Substitutions in a minibinder against the Caenorhabditis elegans Growth arrest-specific protein 1 homolog

Target sequence: QEASEACTKALTDCENDLECQNRLAPLMAACSTNTCQPQCRSAVLNVYQNKLGRILLRSDATCIPGRDELRTCNFLPAESTVHCSLGKLACEGDLQCNSKFGVFMSECEADAARGACTDKCKTLLNQTIETSVGSVFSNCTCTARDDQLCTNLKDNLLGVCLKNTPGVTLSPSDNSITDAPGGNDLAD

Starting binder sequence: MTKKEKMEELFDSIYDRAMEVLEEIMARPEELPTEGELMEIYLEVIREQIRLHPGVNPSDFYNAFKEDFNMFWEVMLELYRKFLESLQ

A model of the two together, with the target as the first chain:
């Protein structure tokens, strides 16, 4: 019920900074209707543009007037489906994920480009996904429609190898080829 | 500096560099990227800033930044779209 110390400190810091306070005040006015109006969303994005505002929005929001609307309308930073290219970047920075993903790419990229994924390659991708960072590859997304690097990763690499994995939602990017017959012989 | 302070510095350097890049893009309206190209530009900004902050563990950064990333992108995209509308 009471605001966290982290949120209260962040709010005080923002109110003591002229630029942050000037961005925060419109948020409190716009986000008081409980109607998820575009003006409230725009005000949140405006606060995010300030360094102290970003810290405030990343807090638990318990101290912000209008917090119920921000939470109900999903206007606060929150974990969601990760962008596939961001996931790849994160994997590159993690020793275990990068090592497993590198082997997968080396062995499987050419076949995946043709719509084929052997049982060996499915195993290699699963080993990547089993790393803590690599789990994002099981269910990532692309947000920009014309982002061909992201959609190629999602649909023409990851999706080719995931399409027969139970419980995984796949893009319908591979309409022409099922898994190649040579996938019956896993690497020894 | 503490791990938390180094992390916050990296977050801010990414945002600050992304805003500089956006301003440079908007200053040349004859060479405007698509939204997909814009996303890739910002992913490169993130990669470069991580490289420039070797005191931050990349896995720790990613775990903290993934919650921010969608709002970061939404801000950059909204600013760009408003700019494009102003050109009409």
């Amino acid at each position: 019920q009471e605001a966290s110390e982290a949120c209260t400190k962040a709010l005080t810091d923002c109110e003591n900074d002229l630029e942050c306070q000037n961005r925060l005040a419109p948020l409190m006015a716009a986000c008081s209707t409980n109607t998820c109006q575009p003006q409230c969303r725009s005000a949140v994005l405006n606060v995010y543009q300030n360094k102290l505002g970003r810290i405030l929005l990343r807090s638990d929001a318990t101290c912000i007037p209008g917090r119920d609307e921000l939470r109900t309308c999903n206007f606060l930073p929150a974990e969601s489906t990760v962008h596939c290219s961001l996931g790849k970047l994160a994997c590159e920075g993690d020793l275990q994920c990068n090592s497993k993903f590198g082997v997968f790419m080396s062995e499987c990229e050419a076949d995946a480009a043709r719509g084929a994924c052997t049982d060996k390659c499915k195993t290699l991708l699963n080993q990547t996904i089993e790393t803590s960072v690599g789990s994002v590859f099981s269910n990532c997304t692309c947000t920009a429609r014309d982002d061909q690097l992201c959609t190629n990763l999602k649909d023409n690499l990851l999706g080719v190898c995931l399409k027969n994995t139970p419980g995984v939602t796949l893009s319908p990017s591979d309409n022409s080829i099922t898994d190649a017959p040579g996938g019956n012989d896993l690497a020894d | 500096m503490t791990k938390k302070e180094k992390m916050e510095e990296l977050f801010d350097s990414i945002y600050d560099r992304a805003m500089e890049v956006l301003e440079e893009i908007m200053a040349r309206p004859e060479e405007l990227p698509t939204e997909g190209e814009l996303m890739e530009i910002y992913l490169e900004v993130i990669r470069e800033q991580i490289r420039l902050h070797p005191g931050v563990n990349p896995s720790d950064f990613y775990n903290a930044f993934k919650e921010d990333f969608n709002m970061f992108w939404e801000v950059m995209l909204e600013l760009y779209r408003k700019f494009l509308e102003s050109l009409q």

The site had two main surfaces. On one, target Leu45, Tyr48 and Pro77, bordered by Arg41, Lys51, Arg54 and Arg58, met binder helices 1 and 3. On the other, target Val82, His83, Leu86, Leu89 and Ala90 met binder helices 2 and 3. All structures and effects described here were computed predictions, and none was tested experimentally. Each variant was built on, and compared with, the best design so far.

Phe65Tyr/Lys66Leu changed helix 3, where Phe65 had no stable contact and Lys66 only grazed target Glu79. The variant was predicted to be a stronger binder than the start and was carried forward. Tyr65 lay against target Arg58, and Leu66 against target Val82, Ala90 and Val136. Leucine probably suited that nonpolar patch better than a charged lysine, although either substitution could have contributed.

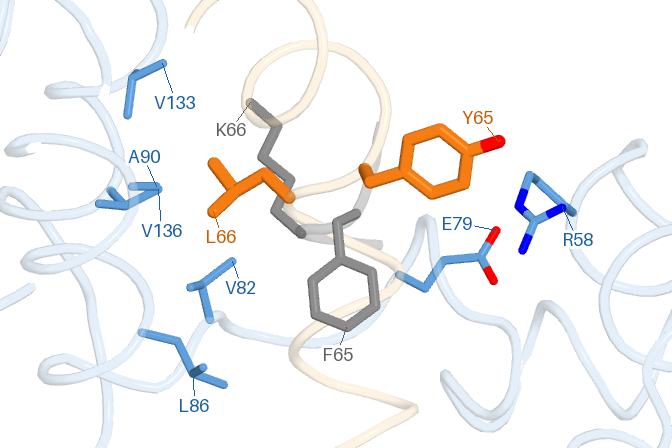
Phe65Tyr/Lys66Leu near target Arg58, Val82, Ala90 and Val136, with old side chains gray, new ones orange and target residues blue. Here and below, any dashes link polar atoms that lie close in one sampled model; the description keeps to bonds found in a majority of the models.

Ser59Lys/Asp68Ile/Arg81Glu replaced three polar residues of helix 3. Ser59 had hydrogen-bonded to target Gly93 and Asp94, Asp68 to target Tyr48, and Arg81 to the target Thr143 backbone; Asp68 also formed a salt bridge with target Arg58. The variant was predicted to bind less strongly and was dropped. Lys59 paired with target Asp94, Ile68 only rested against target Arg58, and Glu81 had no lasting partner. The new salt bridge may not have repaid the lost hydrogen bonds.

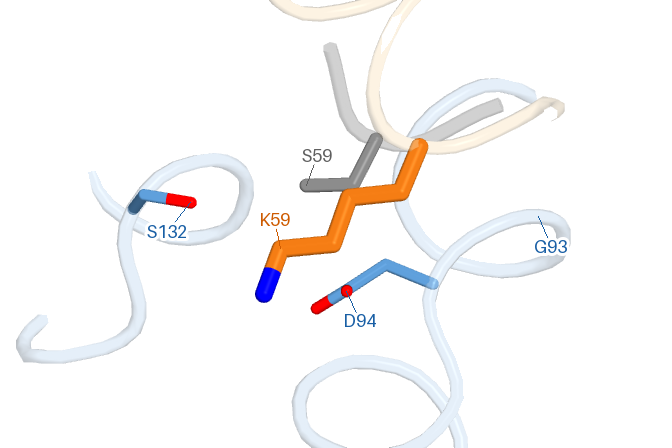
Ser59Lys beside target Gly93, Asp94 and Ser132.

Tyr62Phe/Asn63Leu/Met71Phe also lay in helix 3. Tyr62 had touched target Leu89, Ala90 and Gly93, Asn63 had hydrogen-bonded to target Ser132, and Met71 had sat among target Leu45, Tyr48, Leu76 and Pro77. The variant was expected to gain slightly in affinity and became the best design so far. Phe62 retained target Leu89 and Ala90, Leu63 met target Ser132 and Val133, and Phe71 additionally reached target Val44 and Phe75. Fuller nonpolar packing plausibly explained the small joint gain.

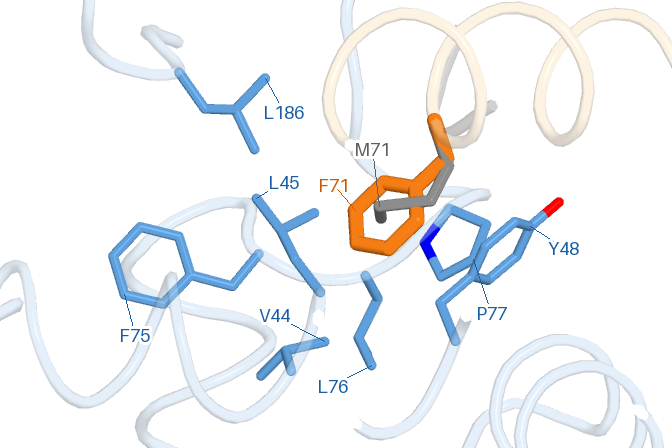
Met71Phe among target Val44, Leu45, Tyr48, Phe75, Leu76 and Pro77.

Glu35Pro/Phe71Ile removed that ring and a helix 2 glutamate that had touched target Ala144 and held target Arg145 by a salt bridge and a hydrogen bond. Predicted affinity fell sharply, and the variant was discarded. Pro35 barely reached the target, and Ile71 kept only target Tyr48 and Pro77. Proline, which lacks an amide hydrogen, may have disturbed helix 2, but its effect was not separated from that of the smaller residue at 71.

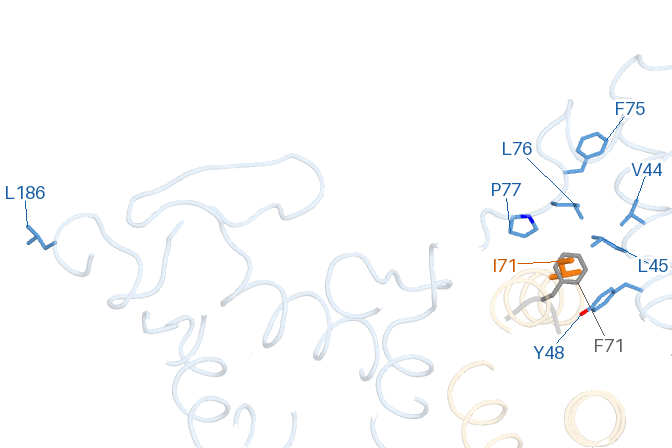
Phe71Ile among target Val44, Leu45, Tyr48, Phe75, Leu76 and Pro77.

Glu67Gly/Phe69Leu/Phe72Ile shrank three helix 3 residues that had contacted target Ala78, Leu86 and Tyr48, respectively. The variant was modelled as a stronger binder than the best design so far and replaced it. Leu69 stayed on target Leu86, while Gly67 and Ile72 made only marginal contact. Elsewhere, binder Trp73, Glu78 and Leu79 picked up target His83, Ser42 and Gln49, respectively. The local contacts did not explain the gain; reduced bulk may have let the helix settle differently.

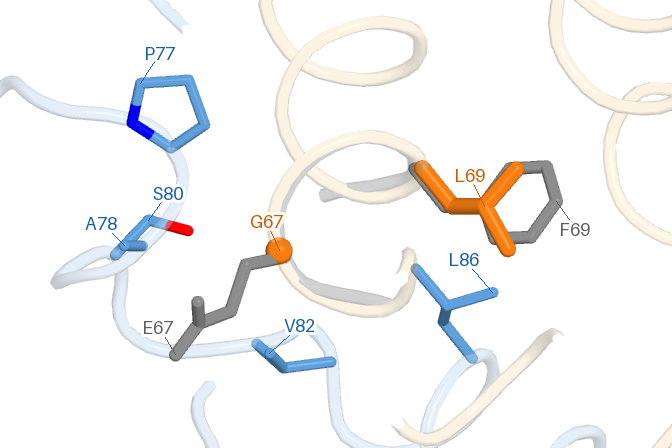
Glu67Gly/Phe69Leu near target Pro77, Ala78, Ser80, Val82 and Leu86.

Phe11Gln/Thr34Asn/Val75Trp involved helix 1, a loop and helix 3. Phe11 had skimmed target Tyr48 and Arg54, Thr34 had brushed target Asp146, and Val75 had nestled against target Leu45, Tyr48 and Gln49. The variant was computed to bind less strongly and was not kept. Gln11 and Trp75 hydrogen-bonded to target Tyr48 and Gln49, respectively, and Asn34 met target Asp146. Position 75 lost target Tyr48, however, suggesting that tryptophan was too large for the space.

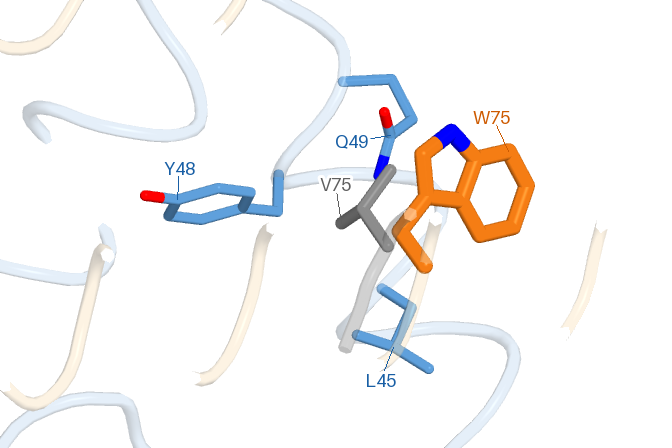
Val75Trp beside target Leu45, Tyr48 and Gln49.

Leu63Val/Glu78Asp shortened two helix 3 side chains. Leu63 had covered target Ser132 and Val133, and Glu78 had hydrogen-bonded to target Ser42 and touched target Leu45. The variant was expected to keep about the same affinity and was not adopted. Val63 hardly reached its partners, and Asp78 retained only target Leu45. Binder Lys82 took up a hydrogen bond to target Ser42, perhaps compensating.

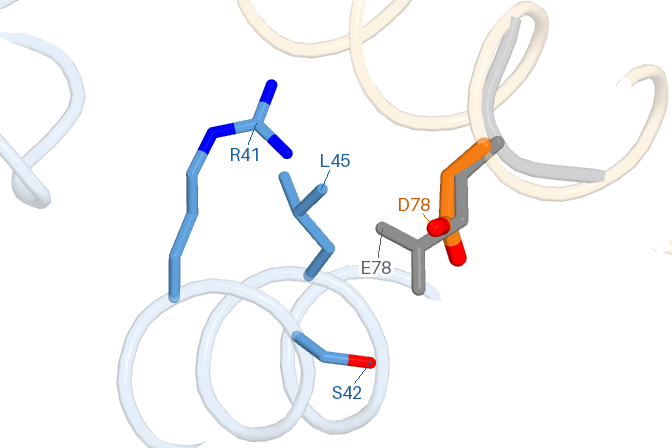
Glu78Asp beside target Arg41, Ser42 and Leu45.

Phe11Glu/Asp12Trp/Phe71Tyr altered the lightly engaged Phe11, its helix 1 neighbor Asp12, which had paired with target Lys51, and the ring in the pocket beside target Val44. Predicted affinity went down, and the variant was dropped. Glu11 bonded to target Tyr48 and Arg54, and Trp12 lay along target Lys51 and Arg54. Tyr71 hydrogen-bonded to the target Phe75 backbone but lost target Val44. Losing the salt bridge at 12 may have mattered, though the contacts identified no single cause.

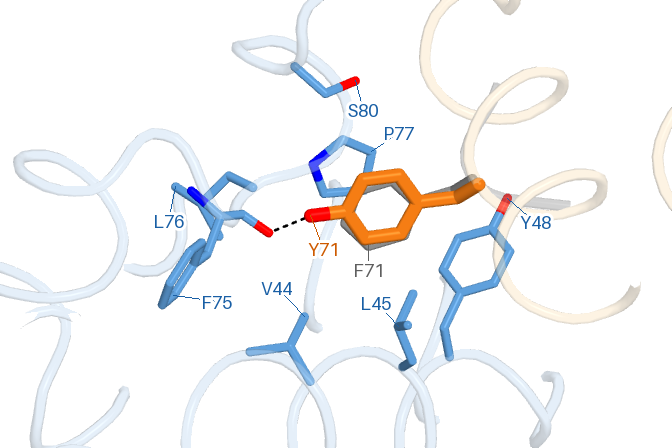
Phe71Tyr among target Val44, Tyr48, Phe75, Pro77 and Ser80.

Asp68Tyr/Arg81Phe introduced two rings into helix 3. Asp68 had engaged target Tyr48 and Arg58, and Arg81 had bonded to target Thr143 near the likewise positive target Arg145. Predicted binding was essentially no different, and the variant was not retained. Tyr68 kept its backbone bond to target Tyr48 and spread over target Tyr48, Arg58, Pro77 and Ala78, while Phe81 found no stable partner. Broader packing may have offset the lost polar contacts.

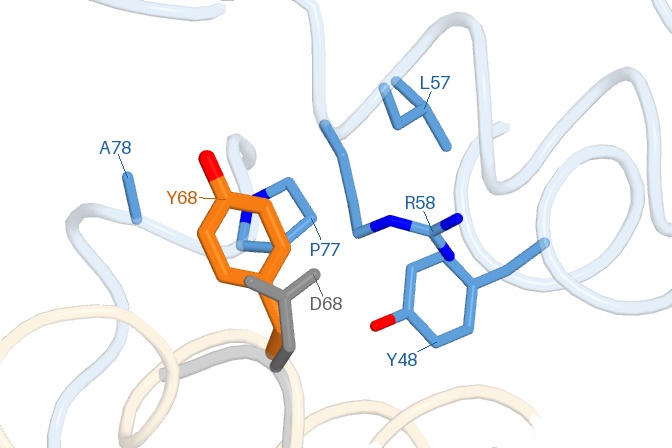
Asp68Tyr near target Tyr48, Arg58, Pro77 and Ala78.

Glu35Tyr/Arg47Tyr changed helix 2, where Glu35 had paired with target Arg145 and Arg47 had leaned on target Leu89. The variant was predicted to bind about as strongly and was set aside. Tyr35 touched target Asp146 and bonded to it through its own backbone, whereas Tyr47 made no persistent contact. Neither original side chain appeared indispensable.

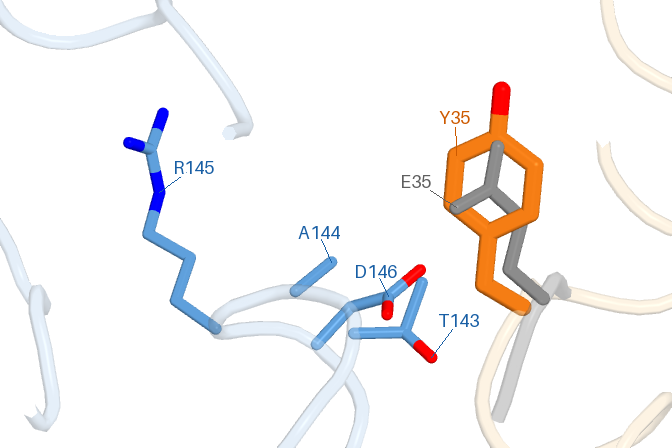
Glu35Tyr beside target Thr143, Ala144, Arg145 and Asp146.

Phe11Leu/Glu78Asp/Arg81Ser replaced the marginal ring of helix 1 and the helix 3 hydrogen-bond partners of target Ser42 and Thr143. Affinity was expected to hold roughly steady, and the variant was not kept. Leu11 reached target Arg58, while Asp78 and Ser81 had no regular contacts. The lost bonds were probably worth little, as is common where water competes for polar groups.

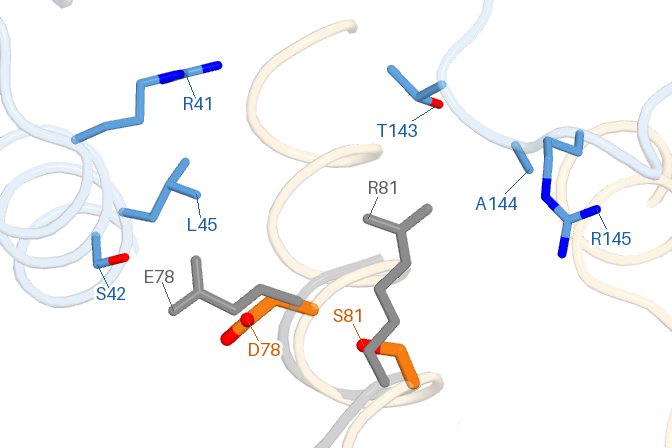
Glu78Asp/Arg81Ser near target Arg41, Ser42, Thr143 and Arg145.

Met39Ser/Leu79Gln made polar two residues, in helices 2 and 3, that had rested on target His83 and Gln49, respectively. Computed affinity was about level, and the best design so far stood. Ser39 hydrogen-bonded to target Asp147 and Gln79 to target Gln49, apparently an even trade for the lost packing.

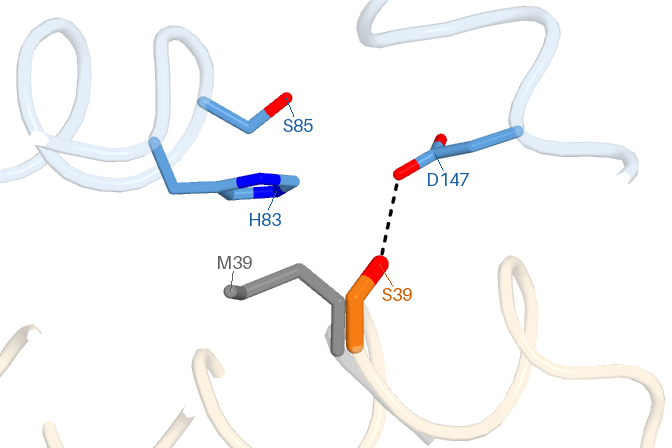
Met39Ser beside target His83, Ser85 and Asp147.

Phe11Lys/Glu40Trp/Phe62Val spanned all three helices. Phe11 had grazed target Tyr48 and Arg54, Glu40 had touched target Leu149 near target Asp147, and Phe62 had covered target Leu89 and Ala90. The variant was predicted to be a weaker binder and was discarded. Lys11 sat near the positive target Arg54, Trp40 had no stable contact, and Val62 kept only target Ala90. Charge repulsion and reduced packing were both plausible causes.

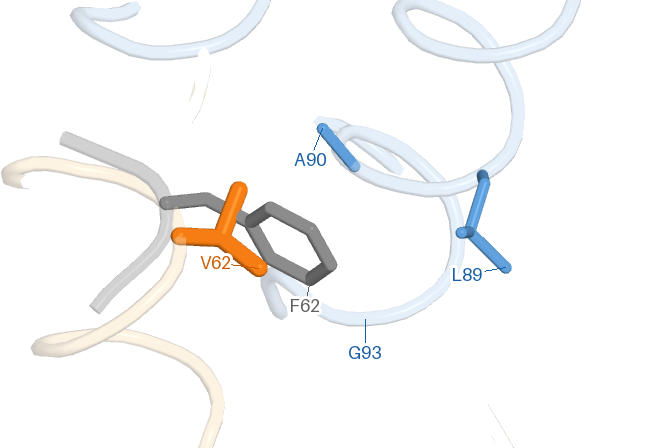
Phe62Val beside target Leu89, Ala90 and Gly93.

Tyr15Phe/Asn70Gln/Trp73Phe altered three hydrogen-bonding residues. Tyr15 in helix 1 had bonded to target Gln49 and Arg54; in helix 3, Asn70 had bonded to the backbone of target Thr81 and His83, and Trp73 to target Thr143. The variant was modelled to bind about as strongly and was not adopted. Phe15 lay against target Gln49 and Arg54, Gln70 kept the bond to target His83, and Phe73 touched target Ala144. These conservative replacements seemingly preserved enough of the fit.

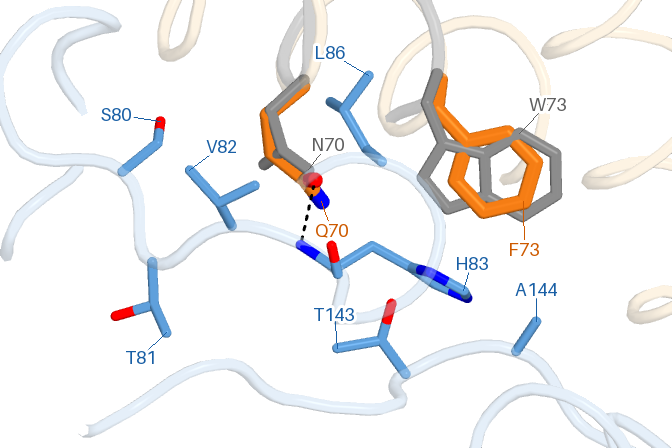
Asn70Gln/Trp73Phe near target Thr81, Val82, His83, Thr143 and Ala144.

Thr34Asn/Glu74Ile/Leu77His changed the loop residue near target Asp146 and two helix 3 residues. Glu74 had paired with target Arg41 and touched target Leu45, and Leu77 had met target Thr143. The variant was expected to retain similar affinity and was set aside. Asn34 remained marginal, and Ile74 and His77 preserved the packing, suggesting that the lost salt bridge contributed little.

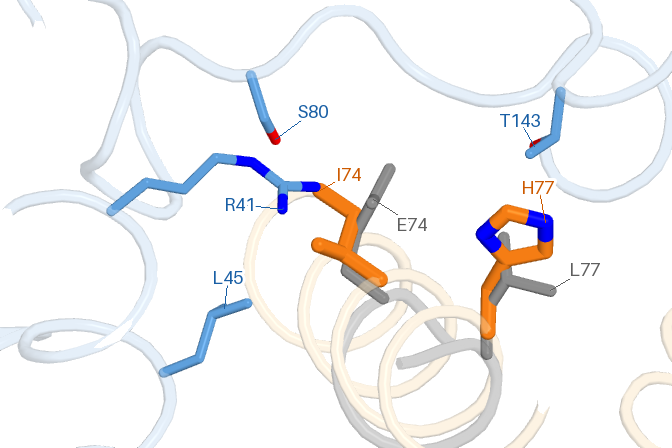
Glu74Ile/Leu77His near target Arg41, Leu45, Ser80 and Thr143.

Ser59His/Leu66Ile/Phe71Ile lay along helix 3. Ser59 had bonded to target Asp94, Leu66 had contacted target Val82, Leu86, Ala90 and Val136, and Phe71 had filled its pocket. Predicted affinity was essentially flat, and the variant was not kept. His59 maintained the bond, Ile66 retained target Val82 and Leu86, and Ile71 again touched only target Tyr48 and Pro77. The contacts did not explain this tolerance, which pointed to proline as the likelier liability in Glu35Pro/Phe71Ile, although the backgrounds differed.

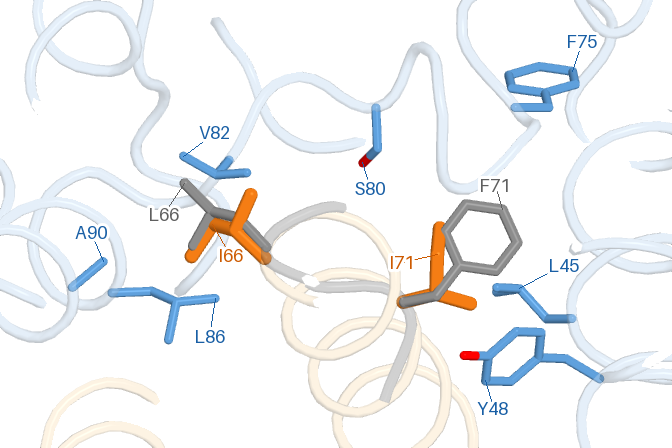
Leu66Ile/Phe71Ile near target Leu45, Tyr48, Val82, Leu86 and Ala90.

Gly36His/Phe71Tyr changed the same pocket residue and a helix 2 glycine whose backbone had bonded to that of target Arg145. The variant was computed to be much the same in binding and was not retained. His36 bonded to target Asp147 and touched target Leu149, while Tyr71 bonded to the target Phe75 backbone. The pocket thus appeared to accept tyrosine, shifting suspicion in Phe11Glu/Asp12Trp/Phe71Tyr toward helix 1.

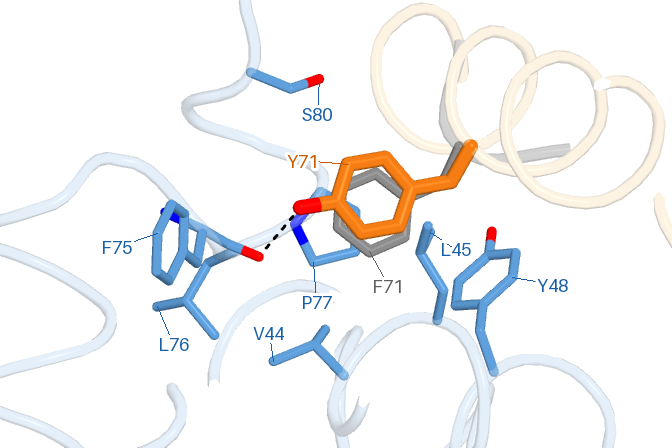
Phe71Tyr among target Val44, Leu45, Tyr48, Phe75 and Pro77.

Thr34Gly/Phe62Asp/Leu69Val altered the loop near target Asp146 and two helix 3 residues: Phe62, on target Leu89 and Ala90, and Leu69, on target Leu86. The variant was predicted to bind less strongly and was dropped. Val69 still met target Leu86, but Gly34 and Asp62 made no lasting contact. A carboxylate was probably a poor match for the nonpolar surface that the ring had covered.

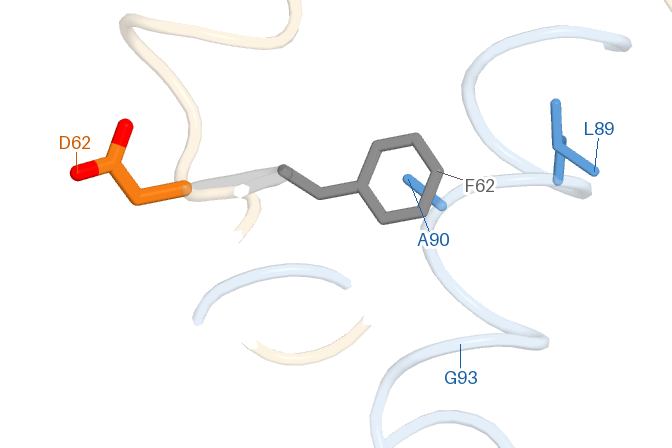
Phe62Asp beside target Leu89, Ala90 and Gly93.

The best design overall carried Tyr62Phe/Asn63Leu/Phe65Tyr/Lys66Leu/Glu67Gly/Phe69Leu/Met71Phe/Phe72Ile. It was predicted to bind far more strongly than the start, with a confidently modelled interface.

Final binder sequence: MTKKEKMEELFDSIYDRAMEVLEEIMARPEELPTEGELMEIYLEVIREQIRLHPGVNPSDFFLAYLGDLNFIWEVMLELYRKFLESLQ

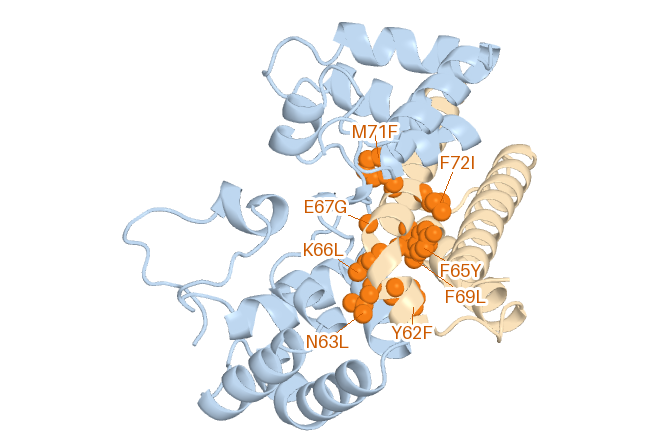
The final complex, with the target pale blue, the binder pale orange and side chains that differ from the start as orange spheres.

The predictions favored an interface carried mainly by nonpolar residues of binder helix 3. They favored a ring at 62 over target Leu89 and Ala90, an aliphatic residue at 66 against target Val82 and Leu86, and a hydrophobic residue at 71 beside target Tyr48 and Pro77. Phenylalanine filled that pocket well, though tyrosine and isoleucine were each tolerated in one combination. Tyrosine at 65 and smaller residues at 67, 69 and 72 belonged to favorable sets, and compact valine suited 75. Because substitutions always came in groups, these assignments remained inferences.

Around this core, the predictions favored a hydrogen-bond partner for target Asp94 at binder position 59, and aspartate or tyrosine at 68 facing target Tyr48 and Arg58. Binder positions 39, 47, 74, 78, 79 and 81 were permissive, and new peripheral hydrogen bonds brought no evident benefit. The binder features to avoid, each seen in a variant with lower predicted affinity, were proline at 35, a small or charged residue at 62, a charge at 11, tryptophan at 12, 40 or 75, and the combination Ser59Lys/Asp68Ile/Arg81Glu.